# Designing a minibinder for RuvX

Our target is RuvX, a bacterial Holliday junction resolvase: MTTIGLDPGQRTGVAIYRDGKLCELRTVAPAEIEALIVEHAPALVVFEDSRMQSPVFSRGTNPRAMLKIARNVGEIDQLCRQIDDMSKRLGAECVGVSPLRKGSKLTAARFAKVTGWPGRSNQHERDAAMVAWPYRRLK

We start from this 94-residue minibinder: DEEEEEEDEDEEEEAEEESSSDERASLLQTLAEFFLWYQKNMVLRARRFLAALRASGGGGGPSKEVREFLEREREYYRAFRETMEEDVERLLNQ

Structure prediction before any mutation:
């Protein structure tokens, strides 16, 4: 059984689990996501769904910064909707999960200890792996 | 500008090993955060499901959809429990 974890963004983290084992980490552009799902034909796609969290603005944030943040949030929300739709269309079960808190994000060293991943990783890839980690045994 | 801080997380190489006491504490914190995070996501899935039922106008036969939802939530919990048990067992055997 193949499970894909996704951390959506302009640099989208991808983690691929086979039979509950983390086998691959990648960073891709949004345009590559559908091809990934076609290639691996996962039974399950788990993704960090930014739509499950309200935007947070600092009290001192100026109007220009607020507009940029709102646009970025809107772009990621649209990507999340697209991931949900394409996964279902391609025959995968799709699970959106709330973002992990920043304090809960793993360094490369800690990630290696938790998952057994032997190689290099970036934060997008680690986040993708961790959003799917609790679901890697789903049948 | 309040852009997400992600630039230095692209480092490709581990440099240092933490002490084993720090490793256990960090693993325990990670497990606790996953438990809380799973519970949060379960609640959010239930809220979205109920909203979808309400938006369908309350007509028809929602009992099949409710049964399927509950069955799938049971499978999510089983998978989560197995993952947590494996992680806890690994911690206890260090």
């Amino acid at each position: 059984m193949t499970t894909i974890g996704l951390d959506p963004g302009q640099r989208t983290g991808v983690a691929i689990y086979r039979d509950g084992k983390l086998c691959e980490l990648r960073t891709v552009a949004p345009a590559e996501i559908e091809a990934l799902i076609v290639e691996h034909a996962p039974a399950l796609v788990v993704f960090e769904d930014s739509r499950m969290q309200s935007p947070v603005f600092s009290r001192g944030t100026n109007p220009r910064a607020m507009l940029k943040i709102a646009r970025n949030v809107g772009e990621i929300d649209q990507l999340c909707r697209q991931i949900d739709d394409m996964s279902k269309r391609l025959g995968a079960e799709c699970v959106g999960v709330s973002p992990l808190r920043k304090g809960s994000k793993l360094t490369a060293a800690r990630f290696a200890k938790v998952t057994g991943w032997p190689g290099r990783s970036n934060q997008h890839e680690r986040d993708a792996a961790m959003v799917a980690w609790p679901y890697r045994r789903l049948k | 500008d309040e852009e997400e801080e992600e630039e230095d997380e692209d480092e490709e190489e581990e440099a240092e090993e933490e002490s084993s006491s720090d490793e256990r504490a960090s693993l325990l914190q990670t497990l606790a955060e996953f438990f809380l995070w799973y519970q949060k996501n379960m609640v959010l899935r239930a809220r979205r499901f109920l909203a979808a039922l309400r938006a369908s106008g309350g007509g028809g036969g929602p009992s099949k959809e409710v049964r399927e939802f509950l069955e799938r939530e049971r499978e999510y919990y089983r998978a989560f429990r197995e993952t947590m048990e494996e992680d806890v067992e690994r911690l206890l055997n260090q």

The binder's third helix lies along the target's Val97, Ser98, Arg101 and Met130, while its fourth faces the target's Glu93 and the stretch from Pro134 to Lys139. Every structure and binding outcome here comes from computation, and nothing has been measured. At each step, we mutate the binder and compare it with the running best.

## Around the edges of the site

We begin with Glu9 to Lys, Glu14 to Leu and Phe80 to Leu. The variant's predicted grip on the target loosens. Position 9 loses its backbone hydrogen bond to the target's Gln123, and position 14 its faint contact. Leu80 still rests on the target's Pro134, but the binder sits differently, and we cannot blame any one mutation.

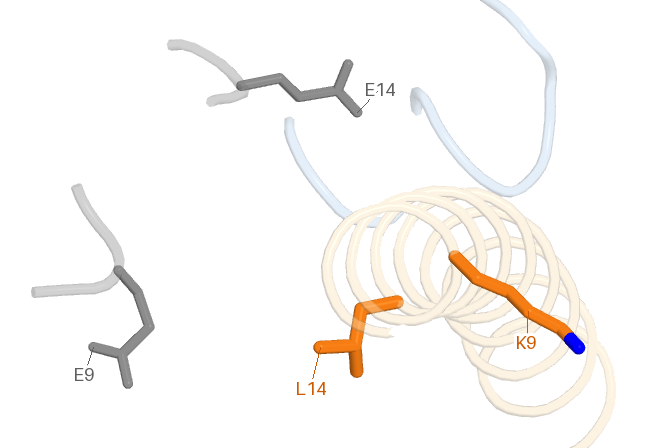
Glu9 to Lys and Glu14 to Leu, with the old binder overlaid on the new pose: old side chains are gray, new ones orange, and target residues, none close enough here, blue. Each close-up shows one of several predicted models, with close polar atoms joined by dashes; the text goes by what most predictions agree on, which may be fewer bonds.

Next comes Glu75 to Tyr, in helix 4. Basically, this pushes predicted binding downward. The glutamate only grazed the target's Leu138; tyrosine packs against it and hydrogen-bonds to the Lys139 backbone. But the binder's Arg72 loses Leu138, and its Trp37 and Ala79 also lose packing, so the ring may gain at its neighbors' expense.

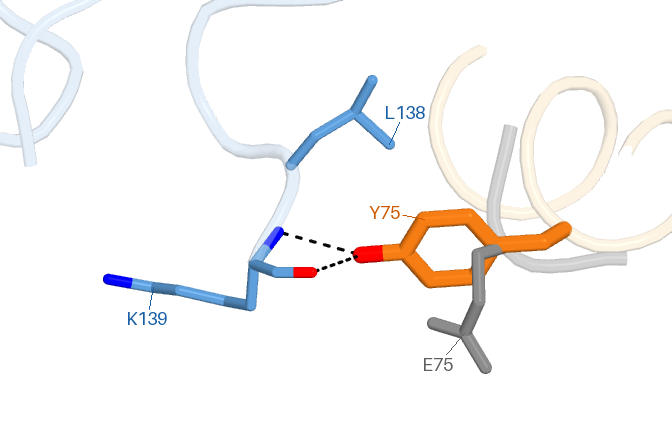
Glu75 to Tyr, beside the target's Leu138 and Lys139.

Now Phe34 to Ile, in helix 3. Against the target, this variant shows a predicted gain in affinity. Isoleucine keeps the contact with the target's Met130 and gives up Trp133, while the binder's distant Glu9 gains a hydrogen bond to the target's His124. Perhaps a smaller hydrophobic group fits more comfortably. Ile34 joins the running best.

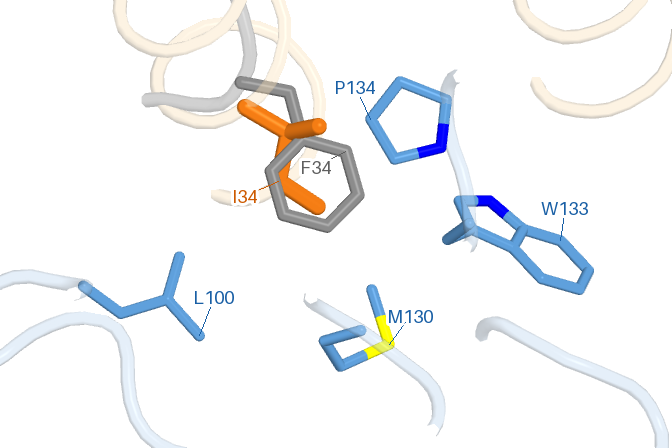
Phe34 to Ile, among the target's Leu100, Met130, Trp133 and Pro134.

## Along the two contact helices

Introducing Ser26 to Asn and Arg72 to Pro sharply lowers predicted affinity. Position 26 trades a hydrogen bond to the target's Arg110 for packing. Position 72 loses its salt bridge to the target's Glu93, its packing on Leu138 and its hydrogen bond to the Lys139 backbone. Proline also disrupts helices, making it the likelier cause, though the mutations come together.

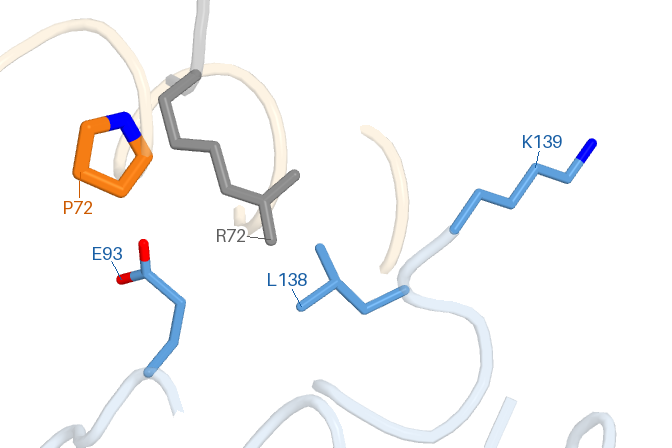
Arg72 to Pro, near the target's Glu93, Leu138 and Lys139.

If we made Leu27 to Gly and Leu91 to Ile, binding would probably be about the same. Position 27 stops packing on the target's Arg110 and Lys113, and position 91 no longer brushes Lys113. The binder shifts, and new packing by its Glu82 and Arg90 may compensate. We keep the leucines.

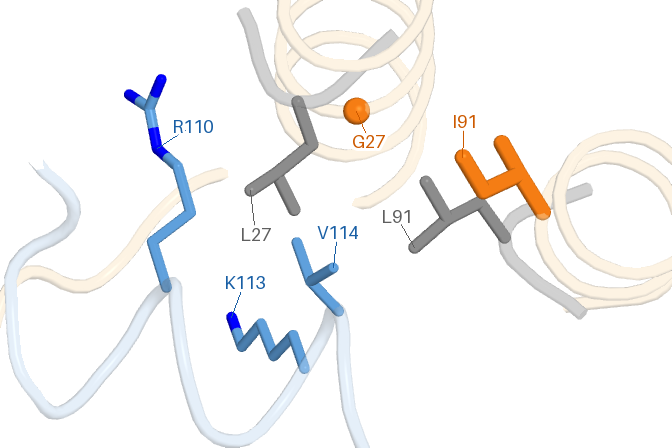
Leu27 to Gly and Leu91 to Ile, by the target's Arg110, Lys113 and Val114.

With Glu11 to Tyr and Tyr76 to Arg, the predicted grip tightens. Tyr11 makes no lasting contact, and the binder's Glu9 lets go of the target. At position 76, a hydrogen bond to the target's Glu93 becomes a salt bridge; packing on Leu138 survives, though Val95 is lost. That charge pairing is a plausible explanation, but this step does not isolate it. We carry both forward.

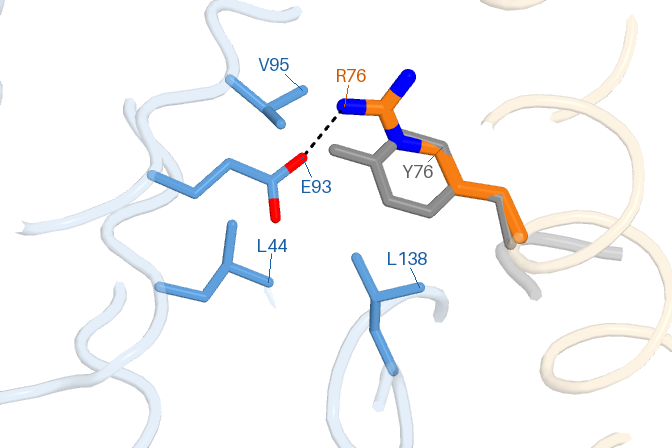
Tyr76 to Arg, with the target's Leu44, Glu93, Val95 and Leu138.

The next mutation, Ala25 to Leu in helix 3, pushes predicted binding downward. Neither side chain holds a contact with the target, so the contacts leave this unexplained.

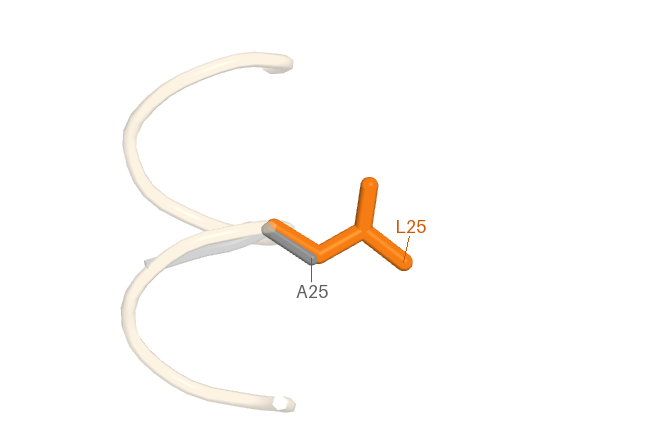
Ala25 to Leu, with no target residue close enough to draw.

## The target's strands and neighboring loops

Take Asn41 to Phe: the prediction is a large loss in affinity. The asparagine packs on the target's Val97 and hydrogen-bonds to Ser98 and its backbone. A phenyl ring is bulkier and cannot make those bonds, which may be why no reliable pose emerges. Its own contacts are therefore uncertain.

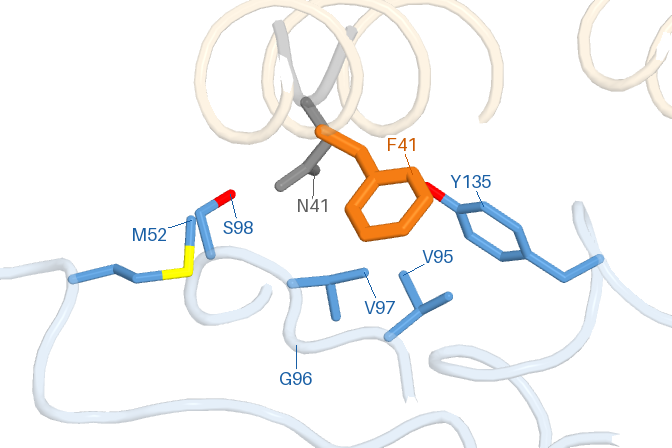
Asn41 to Phe, overlaid on the earlier design's pose near the target's Met52, Val97, Ser98 and Tyr135.

Introducing Arg72 to Gln lowers predicted affinity. Glutamine hydrogen-bonds to the target's Glu93, but loses the salt bridge and the contacts with Leu138 and Lys139. Since glutamine suits helices, this suggests that arginine's charge and reach matter in themselves.

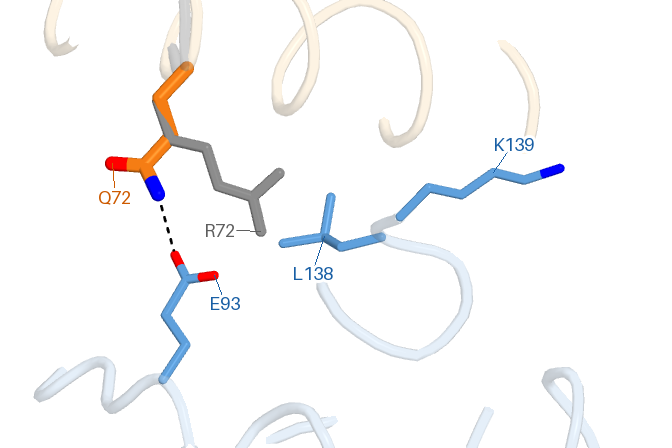
Arg72 to Gln, beside the target's Glu93, Leu138 and Lys139.

If we made Trp37 to Asp, binding would probably improve. Tryptophan packs on the target's Val97, Leu100, Val131 and Pro134 and hydrogen-bonds to Ser98. Aspartate gives that up for a salt bridge to the target's Arg101 and a hydrogen bond to Ser104. The binder's Thr30, Glu33 and Thr83 also gain contacts, so a small acid may both complement this loop and let the helices settle. Asp37 stays.

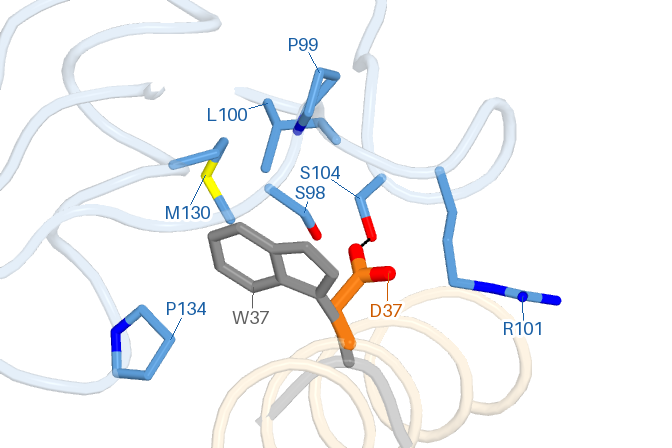
Trp37 to Asp, among target residues including Ser98, Leu100, Arg101 and Ser104.

With Glu4 to Asn, Glu33 to Gly and Thr83 to Ala, the predicted grip tightens. Position 4 stays clear of the target, and position 33 loses its salt bridge to the target's Arg101. Position 83 exchanges packing on the target's Arg136 and Arg137 for a backbone hydrogen bond to Arg136, while the binder's Ala79 gains packing on Arg137. Smaller side chains might allow a closer approach, but we cannot divide the credit. All three enter the running best.

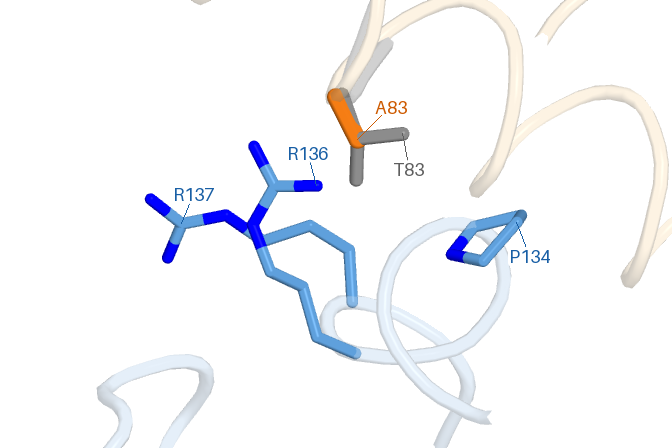
Thr83 to Ala, next to the target's Pro134, Arg136 and Arg137.

Basically, Tyr38 to Phe leaves predicted binding where it is. Either ring packs on the target's Tyr135, so the hydroxyl appears dispensable. We retain tyrosine.

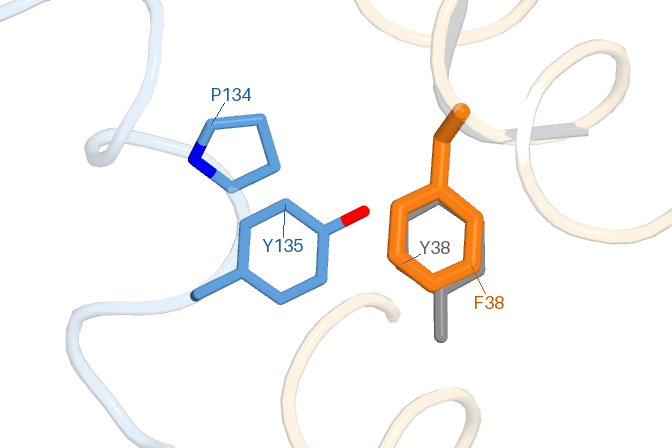
Tyr38 to Phe, by the target's Pro134 and Tyr135.

Now combine Glu16 to Tyr, Asn41 to His and Glu86 to Asp. The model gives a large loss in affinity. Position 16 remains out of contact, and Asp86 preserves the salt bridge to the target's Arg137. His41 keeps the packing on the target's Val97 and the bond to the Ser98 backbone, but loses the bond to the serine side chain. Given the phenylalanine result, position 41 is the main suspect, though it is not changed alone.

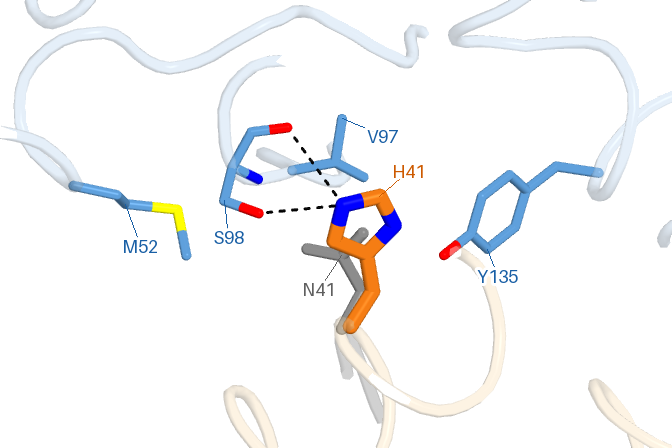
Asn41 to His, with the target's Met52, Val97, Ser98 and Tyr135.

## The periphery and the charged patches

Introducing Ala15 to Tyr, in helix 2, keeps predicted affinity about level. Neither residue engages the target. The binder's Asp37 regains its salt bridge to the target's Arg101, without evident benefit, and the running best stands.

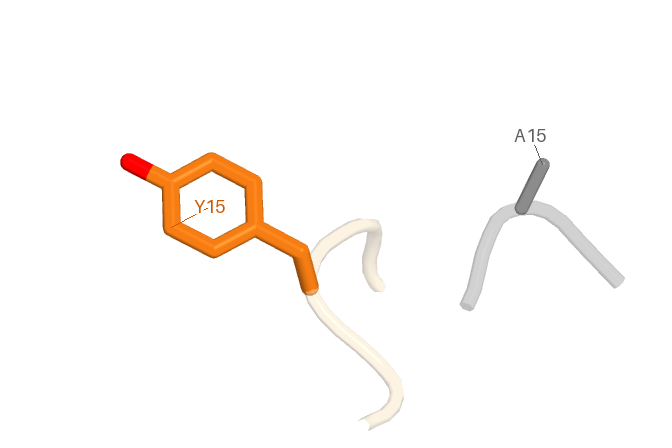
Ala15 to Tyr, with the old binder overlaid on the new pose and no target residue near enough to show.

If we made Ala15 to Tyr, Glu75 to Arg and Glu85 to Lys together, binding would probably be little changed. Positions 15 and 85 make no steady contact. Arg75 reaches the target's Glu93, Leu138 and Lys139, but the binder's Arg72 loses Glu93 and Leu138. One arginine seems simply to replace the other, and we adopt none of these.

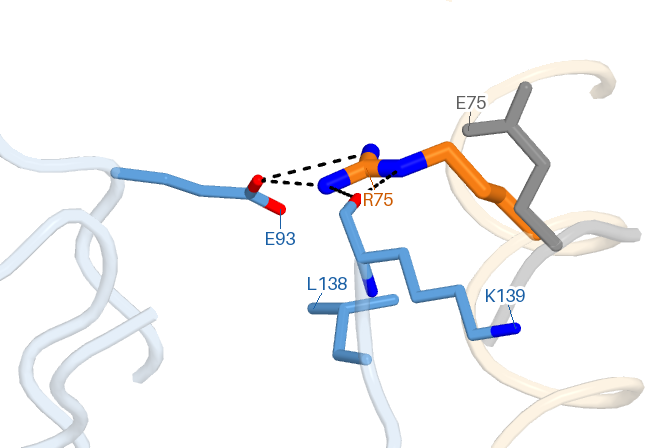
Glu75 to Arg, facing the target's Glu93, Leu138 and Lys139.

With Thr30 to Asp, the predicted grip neither tightens nor loosens. Packing on the target's Leu106 gives way to a salt bridge with Arg110 and packing on Val114. However, the binder's Ser26 loses its hydrogen bond to that arginine, so this looks like an even trade. Thr30 remains.

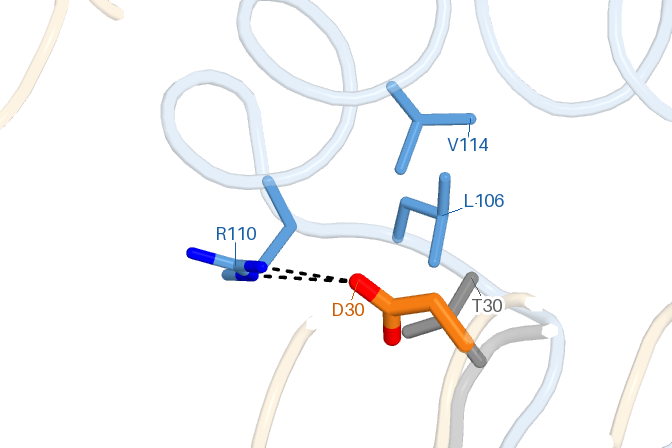
Thr30 to Asp, among the target's Leu106, Arg110 and Val114.

Pairing Ala15 to Tyr with Thr30 to Asp moves predicted binding essentially nowhere. Tyr15 just grazes the target's Ala109, and Asp30 again takes the target's Arg110 from the binder's Ser26. These mutations are neutral apart and together, and we leave them out.

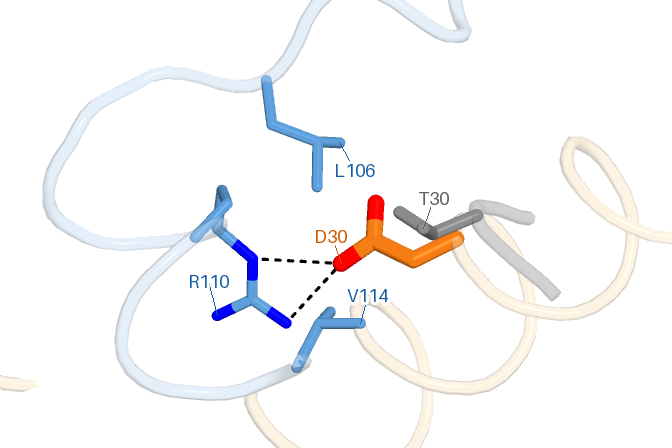
Thr30 to Asp in the paired variant, near the target's Leu106, Arg110 and Val114.

For Asn41 to Phe with Glu75 to Lys, the model gives a large loss in affinity. The binder adopts another pose, with Phe41 on the target's Val95, the Ser98 hydrogen bonds gone and Lys75 out of contact. This agrees with what phenylalanine does alone.

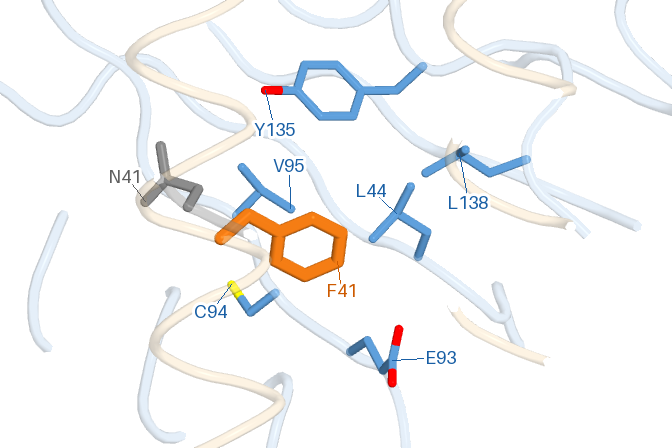
Asn41 to Phe, with the old binder overlaid on the new pose, near target residues including Glu93, Val95, Tyr135 and Leu138.

## The interface as a whole

The best design carries Asn4, Tyr11, Gly33, Ile34, Asp37, Arg76 and Ala83. It is predicted to bind far better than the start, with a confidently modelled interface.

Its sequence is: DEENEEEDEDYEEEAEEESSSDERASLLQTLAGIFLDYQKNMVLRARRFLAALRASGGGGGPSKEVREFLERERERYRAFREAMEEDVERLLNQ

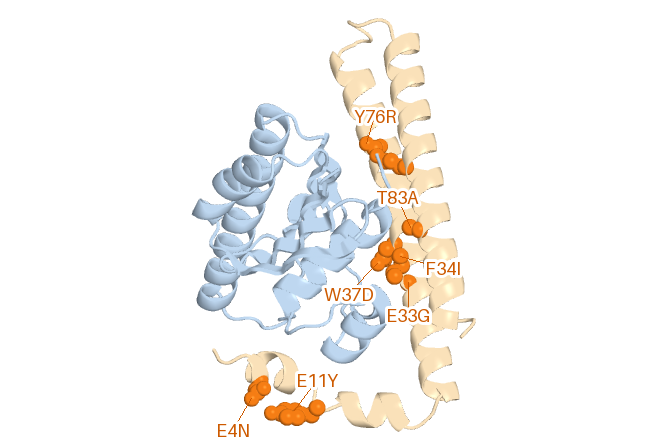
The final complex, with the target pale blue, the binder pale orange and side chains that differ from the start as orange spheres.

So what does RuvX want? On binder helix 3, the predictions favor Asn41 hydrogen-bonding to the target's Ser98, a small acid at 37 facing Arg101 and Ser104, and a compact hydrophobic residue at 34 against Met130. Either tyrosine or phenylalanine serves at 38, against the target's Tyr135.

On helix 4, they favor arginine at 72 to span the target's Glu93, Leu138 and Lys139. Arginine at 76 and alanine at 83 also appear suitable, though each arrives with other mutations. The binder's acidic Glu86 and Asp87 complement the target's Arg137 and Arg136.

The predictions argue against rings at 41, tyrosine at 75, leucine at 25 and giving up arginine at 72 with nothing to take its place. They also offer little reward for a new contact that merely displaces a neighbor's.